# Fitting a nanobody to a glutaredoxin surface

The starting design is a nanobody that rests its three CDR loops and part of its framework against a glutaredoxin family protein from Actinomycetes. Every structure and outcome here is a computed prediction, not a laboratory measurement.

Target sequence: MDPTSRAARVTLYSRTGCHLCEVAEEVVARVCADLGEGYDVVLVDGDPELQRRFSDEVPVTFVDGRQHDFWRVDEARLRAALR

Starting binder: EVQLVESGGGLVQAGGSLRLFCAASGFTVSDYLIAWLRQAPGKRREWVADIDYGGITEYADSVKDRFTISRDNAKNTVSLQMNSLKPEDTAIYFCARQSYDDDDDDPAYREPKIYWGQGTQVTVSS

A model of the two together, with the target as the first chain:
């Protein structure tokens, strides 16, 4: 699958009904807003390939196409990766 | 060598309690994020709770107020106190360490990985 355009440096793989995912997104959103970066949220719900890849790790944070963090998002590490 | 060994599983009646232990060797538990995950029959393994290097804990909504994760630095263990157990809590429980190898102080460029224990079975009968 090839997106037509991607401006966001951060992708958060998330699941519905997931408290830890909500916590992770709050950190990602705050850091991205502070640094003028965008982020995408991709739900793994209903996608067997994404579930196979990430089920043990959700929420999973990617920065610049590389897996950056999982379960938690460390704000300092995310800021460093975006600078 | 990094090792995690779970213990304390067993058969318990609904409404009962169990305490699981995760004994670590090859690393100091207080330097890492340690998580408990569980896998029920026929289901994906799911995160249950974790405790980070600063002692901050998080819980899945399904276990919040019933389970407590704690750390004993002197014994180099993490434990999971499970109260008010339900049949839905039946699963193999795994202790896991999130790793960013502490020889490298540039964590933004290190990919995380998981070190897994072997798991301990918890069975809650109705």
């Amino acid at each position: 699958m090839d997106p037509t355009s991607r401006a966001a440096r951060v992708t958060l793989y998330s699941r519905t009904g997931c408290h830890l995912c909500e916590v992770a997104e709050e950190v990602v959103a705050r850091v991205c807003a502070d640094l003028g970066e965008g982020y995408d949220v991709v739900l793994v719900d209903g996608d067997p390939e994404l579930q196979r890849r990430f089920s043990d790790e959700v929420p999973v944070t990617f920065v610049d196409g590389r897996q950056h963090d999982f379960w938690r998002v460390d704000e300092a590490r995310l800021r460093a990766a975006l600078r | 060598e990094v090792q995690l060994v779970e213990s304390g599983g067993g058969l318990v009646q609904a409404g009962g309690s169990l305490r699981l232990f995760c004994a670590a060797s090859g690393f100091t538990v207080s330097d890492y994020l340690i998580a408990w995950l569980r896998q029920a029959p026929g289901k994906r393994r799911e995160w249950v709770a974790d405790i980070d290097y600063g002692g901050i804990t998080e819980y899945a909504d399904s276990v919040k107020d019933r389970f407590t994760i704690s750390r004993d630095n002197a014994k180099n263990t993490v434990s999971l106190q499970m109260n008010s157990l339900k049949p839905e809590d039946t699963a193999i429980y795994f202790c896991a360490r999130q790793s960013y190898d502490d020889d490298d102080d540039d964590p933004a460029y290190r990919e995380p990985k998981i070190y897994w224990g072997q798991g301990t079975q918890v069975t809650v009968s109705s």

Numbering is sequential along each chain, with no antibody scheme.

Target W71 sits among binder L33, A35, L37, W47 and I114. Next door, target R72 forms salt bridges with binder D50 and D52. CDR3 lies across the target's H68–F70 strand and reaches its helix at R77, while binder R45 pairs with target D56.

Each trial changes the parent sequence, the best design so far. Substitutions carry forward only when a variant becomes the new parent.

## Around target W71 and R72

Problem 1: Does A35I/E58Q/P112L weaken the interaction with the target?

Solution: Yes, the predicted interaction is far weaker. In the parent, A35 touches target W71, E58 hydrogen-bonds to target H19, and P112 lies along target Q67–F70. Larger side chains at 35 and 112 may crowd these surfaces, but the variant has no reliable pose to confirm it.

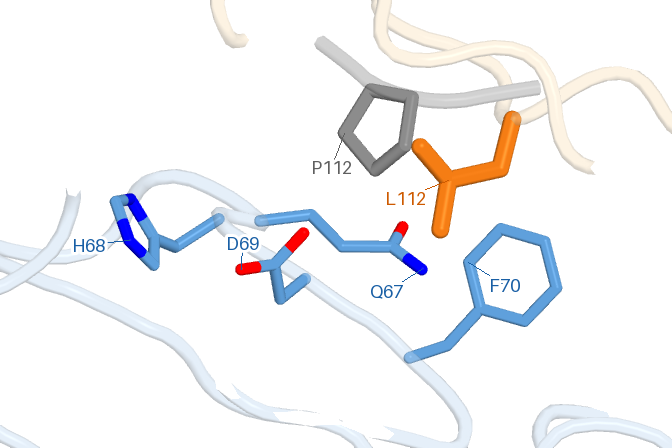
P112L beside target Q67, H68, D69 and F70, with the old side chain gray, the new one orange and target residues blue. Dashes in these pictures mark polar contacts in a single prediction; the text counts only contacts that most of the models share.

Problem 2: Would L33A/D52E/Y100F make a stronger or weaker binder?

Solution: Weaker, by prediction, and its placement is uncertain. Alanine trims the leucine lying against target W71 and R72, glutamate lengthens an acid paired with that arginine, and phenylalanine lacks the hydroxyl of Y100, which hydrogen-bonds to target D69 and R77. Any of these could contribute.

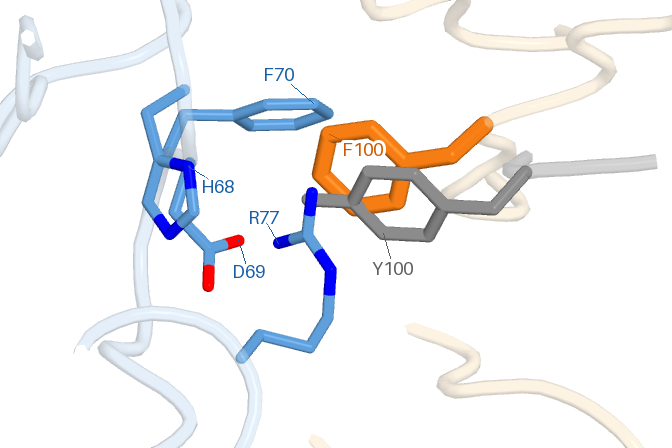
Y100F overlaid on the parent's pose, with target H68, D69, F70 and R77.

Problem 3: I need a binder at least as good as the parent sequence. Does L33P/Q98F clear that bar?

Solution: No, it is predicted to fall short. Proline constrains the backbone where L33 meets target W71 and R72, and phenylalanine cannot reproduce the hydrogen bond from Q98 to the backbone of target F70. Without a dependable pose, the cause stays open.

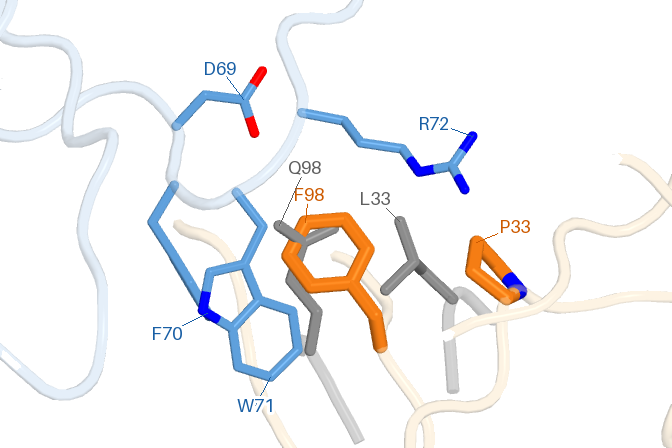
Q98F and L33P beside target D69, F70, W71 and R72.

## CDR2 and the target's helices

Problem 4: Does I56R/E58F weaken the interaction?

Solution: No, the modelled interaction tightens, and this becomes the parent sequence. F58 gives up glutamate's hydrogen bond to target H19, but keeps contact with target L20 and R72 and adds V23. An aromatic ring plausibly suits that greasy patch. R56 retains the backbone hydrogen bond to target R72 while bringing a like charge close, so it may be merely tolerated.

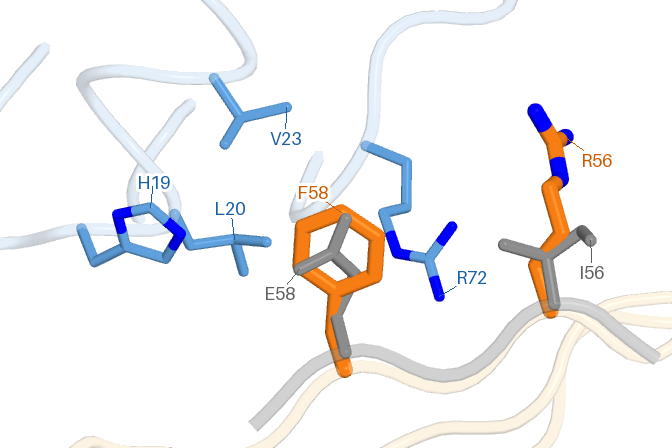
E58F and I56R beside target H19, L20, V23 and R72.

Problem 5: With D50Q/F58Q/A108W, would you expect stronger or weaker binding?

Solution: Weaker, in the prediction. Q50 and Q58 both touch target L20, but the ring's contacts with target V23 and R72 disappear, as do the salt bridges from binder positions 50 and 52. Position 108 moves from target A81 to A80. New hydrogen bonds from binder Q98 and Y100 to target R72 apparently do not compensate.

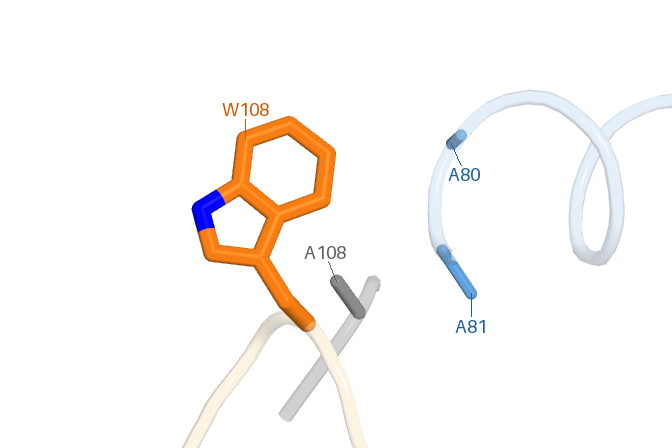
A108W beside target A80 and A81.

## CDR3 and the target's strand

Problem 6: Does Q98F/Y100F at least match the parent sequence?

Solution: No, it is predicted to fall far short, with no clear binding position. The parent's Q98 hydrogen-bonds to the backbone of target F70, and its Y100 to target D69. Removing both polar groups may leave CDR3 poorly aligned on the strand.

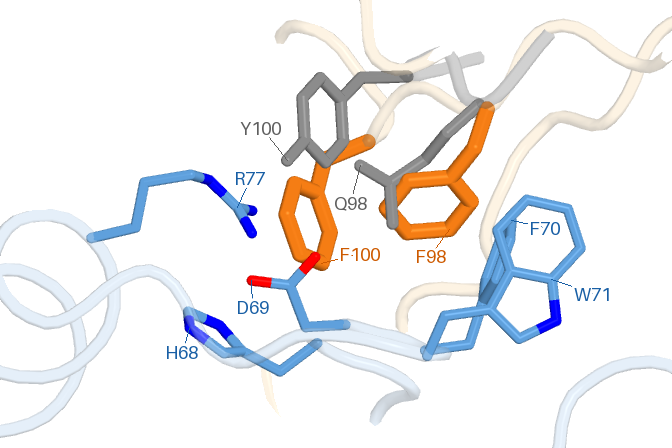
Y100F and Q98F overlaid on the parent's pose, with target H68, D69, F70, W71 and R77.

Problem 7: Does T28G/Y100F/A108E loosen the binder's hold?

Solution: No, the predicted hold tightens, and all three substitutions carry forward. F100 loses the hydrogen bond to target D69 but rests against it and R77. Neither G28 nor E108 makes a steady contact.

Elsewhere, binder D106 gains a salt bridge to target R66, and binder Y109 a hydrogen bond to the backbone of target Q67. Binder P107 loses its hydrogen bond to target R77, and P112 leaves target D69. The benefit may come from CDR3 resettling, though no single substitution can take credit.

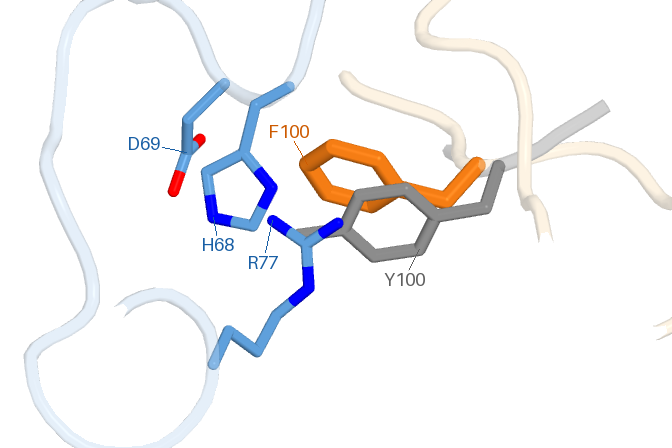
Y100F beside target H68, D69 and R77.

Problem 8: Would L33F/F58W/D106S give a stronger or weaker binder?

Solution: Much weaker, as modelled, and no trustworthy pose emerges. Serine cannot keep the salt bridge to target R66. The larger side chains may also overfill the spaces where binder L33 meets target W71 and R72, and binder F58 meets target L20 and V23.

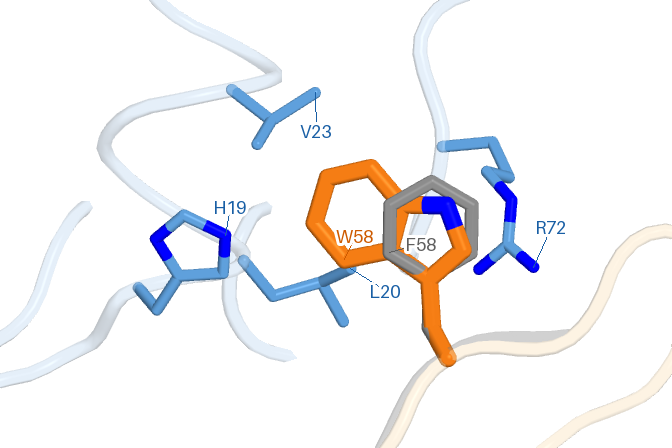
F58W overlaid on the parent's pose, with target H19, L20, V23 and R72.

Problem 9: Is A96R/Y109F at least as good as the parent sequence?

Solution: No, it is predicted to be far worse and cannot be placed reliably. Binder A96 only grazes target W71, where a long, charged arginine may not fit. Binder Y109 lies against target R66 and Q67, and removing its hydroxyl probably costs the hydrogen bond to the latter's backbone.

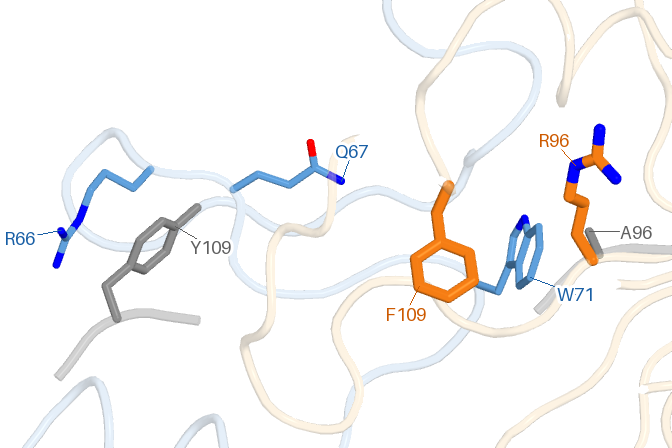
Y109F and A96R overlaid on the parent's pose, with target R66, Q67 and W71.

Problem 10: Does F100Q/K113I weaken the interaction?

Solution: Yes, the computed interaction weakens greatly. Q100 loses the ring's contacts with target D69 and R77, while I113, like the lysine, just brushes target F70. The pose shifts, separating binder L33 from target W71 and R72, and binder F58 from target L20. New contacts, including a salt bridge from binder R56 to target D74, seem a poor exchange for that packing.

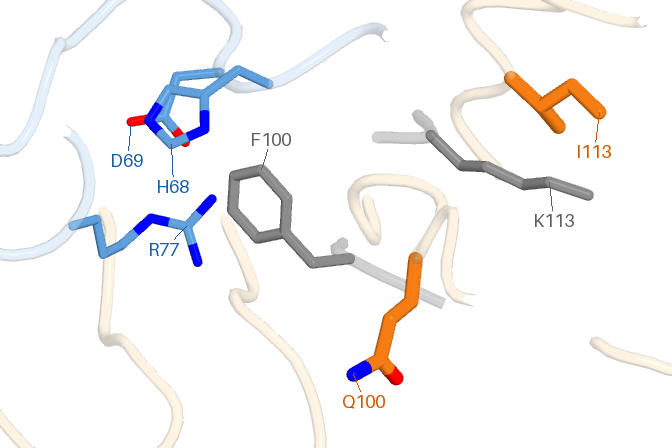
F100Q and K113I, with target H68, D69 and R77.

## The target's L20 patch and R66–Q67 edge

Problem 11: If D52Y/F58W were made, would binding be stronger or weaker?

Solution: Far weaker, by prediction, with the pose unresolved. D52 now only skims target R72, but tyrosine removes a complementary charge and adds bulk. Tryptophan may again be too large for phenylalanine's place against target L20 and V23, though it is never tested alone.

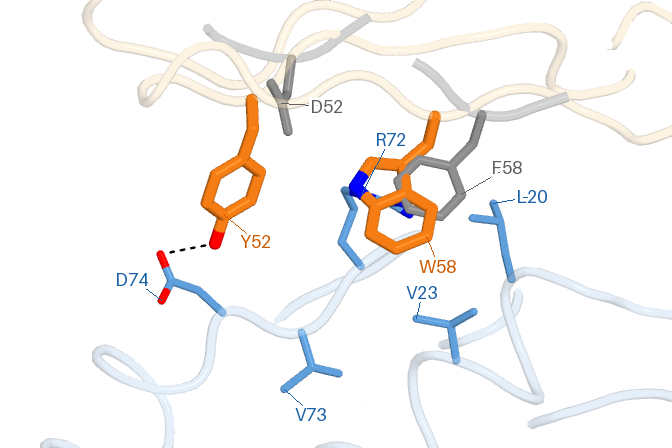
F58W and D52Y beside target L20, V23, R72, V73 and D74.

Problem 12: Does F58Y/F100Y/K113Y meet the bar set by the parent sequence?

Solution: No, it is predicted to miss widely and has no convincing pose. Hydroxyls join the rings facing target L20 and V23 (position 58) and target D69 and R77 (position 100), while another ring replaces a lysine near target F70. Earlier parents accommodate Y100, so the other substitutions, or the combination, look more suspect.

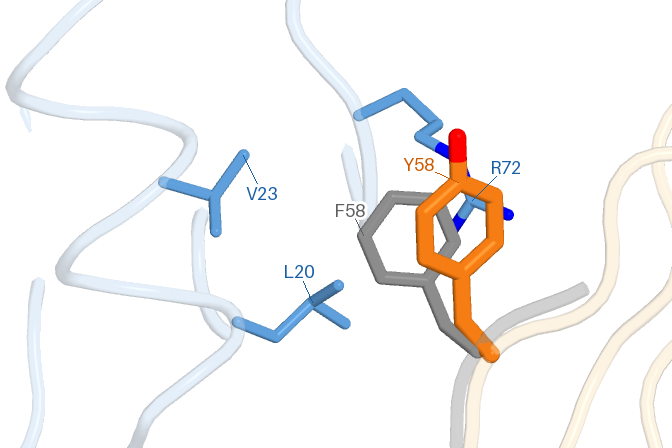
F58Y overlaid on the parent's pose, with target L20, V23 and R72.

Problem 13: Does F58E/Y109E/R110Y loosen the interaction?

Solution: Yes, the modelled loss is large. E58 touches target R72 but leaves L20 and V23, consistent with that patch preferring a nonpolar partner. E109 lets go of target R66 and Q67, and Y110 only grazes the latter. Binder D106 also loses its salt bridge, and binder F100 its contact with target R77.

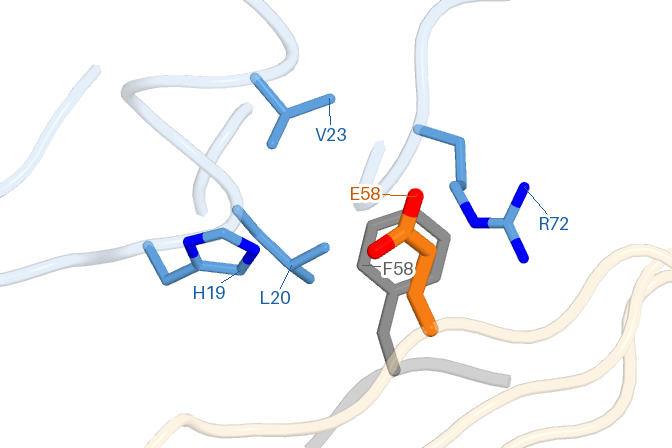
F58E beside target H19, L20, V23 and R72.

Problem 14: Would you call L33A/D106E/Y109D a stronger or weaker binder?

Solution: Much weaker in the prediction, with no settled placement. Alanine offers target W71 and R72 less surface, glutamate lengthens the acid paired with target R66, and aspartate removes the ring lying on target R66 and Q67. Extra negative charge near an arginine may be no replacement for packing.

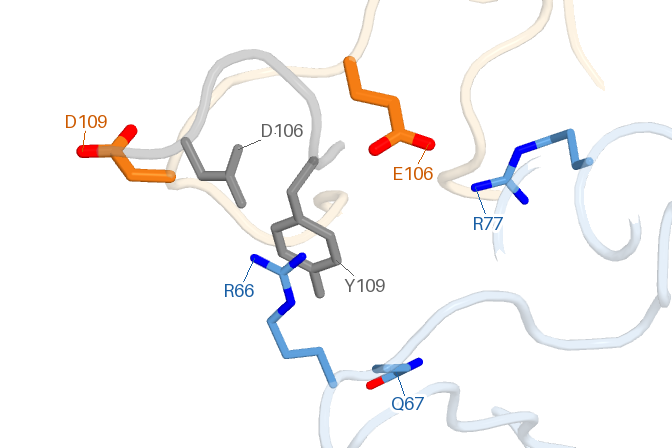
Y109D and D106E overlaid on the parent's pose, with target R66, Q67 and R77.

## The loops facing target R72 and H19

Problem 15: I need to equal the parent sequence or beat it. Does D52W/K113L qualify?

Solution: No, it is predicted to fall far below, without a credible pose. D52 and K113 make only glancing contact with target R72 and F70, respectively, so the contacts do not explain a loss this large.

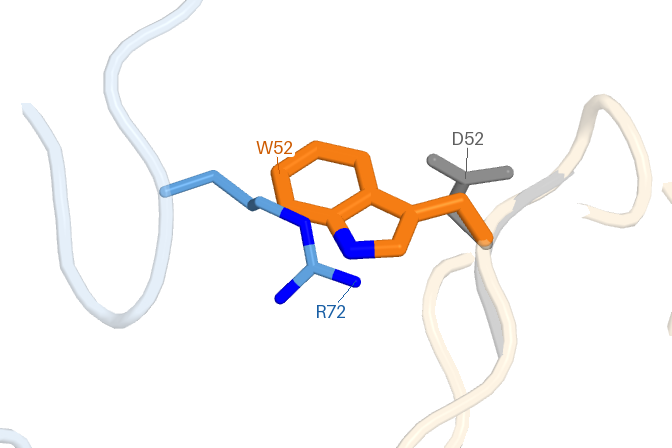
D52W overlaid on the parent's pose, with target R72.

Problem 16: Does Y53E/Q98F weaken the interaction?

Solution: No, the predicted interaction tightens, making this the parent sequence. Y53 only brushes target D74, whereas E53 forms a salt bridge with target R72. F98 trades a hydrogen bond to the target backbone for packing across target F70, W71 and R72.

The pose shifts too: binder L33 reaches target L20, binder W47 moves from target L20 and W71 to H19, and binder D50 loses its bridge to target R72. Q98F also appears in two losing variants, so its value may depend on E53 or the surrounding sequence.

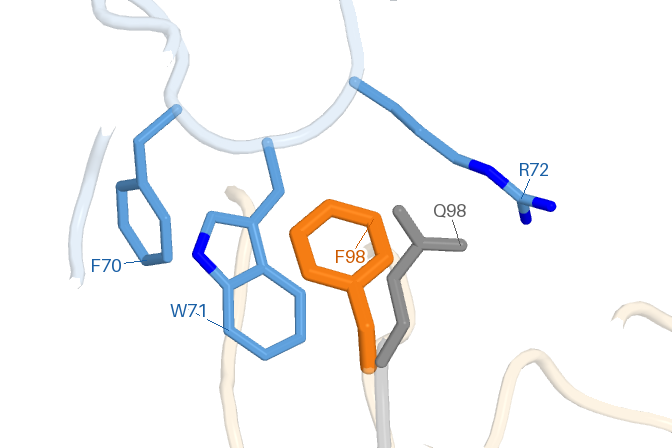
Q98F with the old binder overlaid on the new pose, beside target F70, W71 and R72.

Problem 17: Would L33D/D50G leave the binder stronger or weaker?

Solution: Far weaker, as computed, and its position is uncertain. Aspartate puts a charge where leucine lies against target L20 and R72. Glycine removes the side chain of D50, which now hydrogen-bonds to target H19. Either loss could matter.

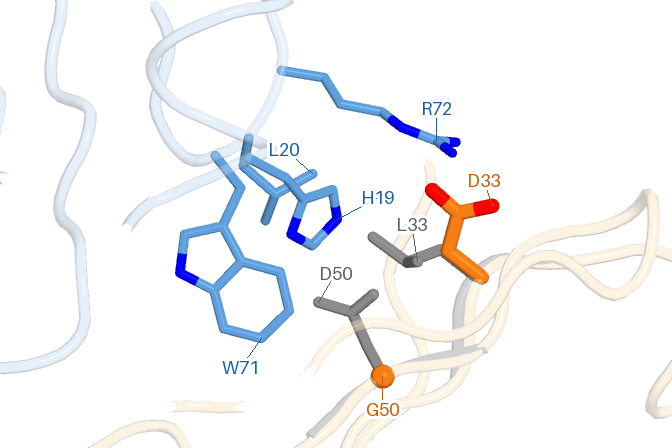
L33D and D50G overlaid on the parent's pose, with target H19, L20, W71 and R72.

Problem 18: Does D52R/F58K do at least as well as the parent sequence?

Solution: No, it is predicted to do far worse. Arginine reverses a charge near target R72, and lysine replaces the ring resting on target H19. Repulsion and lost packing are plausible, though there is no dependable pose to show them.

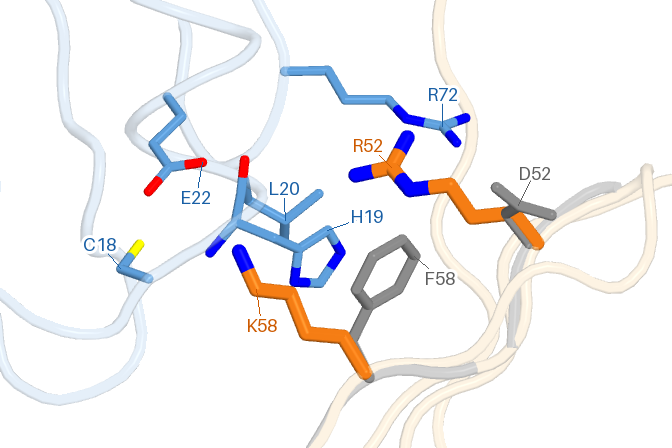
D52R and F58K overlaid on the parent's pose, with target C18, H19, L20, E22 and R72.

## The whole interface

The best design comes from trial 16 and carries T28G/Y53E/I56R/E58F/Q98F/Y100F/A108E. It is predicted to be far better than the start, with moderate confidence in its interface.

Final binder: EVQLVESGGGLVQAGGSLRLFCAASGFGVSDYLIAWLRQAPGKRREWVADIDEGGRTFYADSVKDRFTISRDNAKNTVSLQMNSLKPEDTAIYFCARFSFDDDDDDPEYREPKIYWGQGTQVTVSS

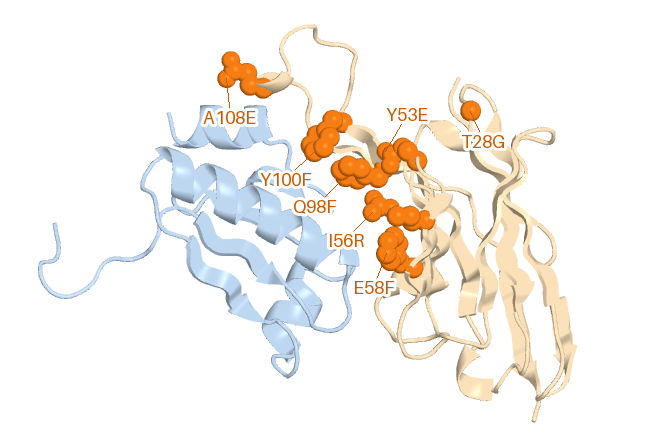
The final complex, with the target pale blue, the binder pale orange and side chains that differ from the start as orange spheres.

The predictions favor nonpolar cover for target F70 and W71, supplied by binder A35, L37, F98, P112 and I114. Binder F100 extends the packing to target D69, R72–D74 and R77, while L33 and F58 meet the target's H19–L20 patch.

Around that center, they favor matched polar partners: an acid for target R72 (binder E53), a hydrogen-bonding group for target H19 (binder D50) and a base for target D56 (binder R45, never varied).

They disfavor variants that replace binder L33 or F58, add bulk at 52 or 96, or put glutamine at 100. Each of these changes comes with others, so the safest reading is to avoid giving up close nonpolar packing and to keep an acid within reach of target R72.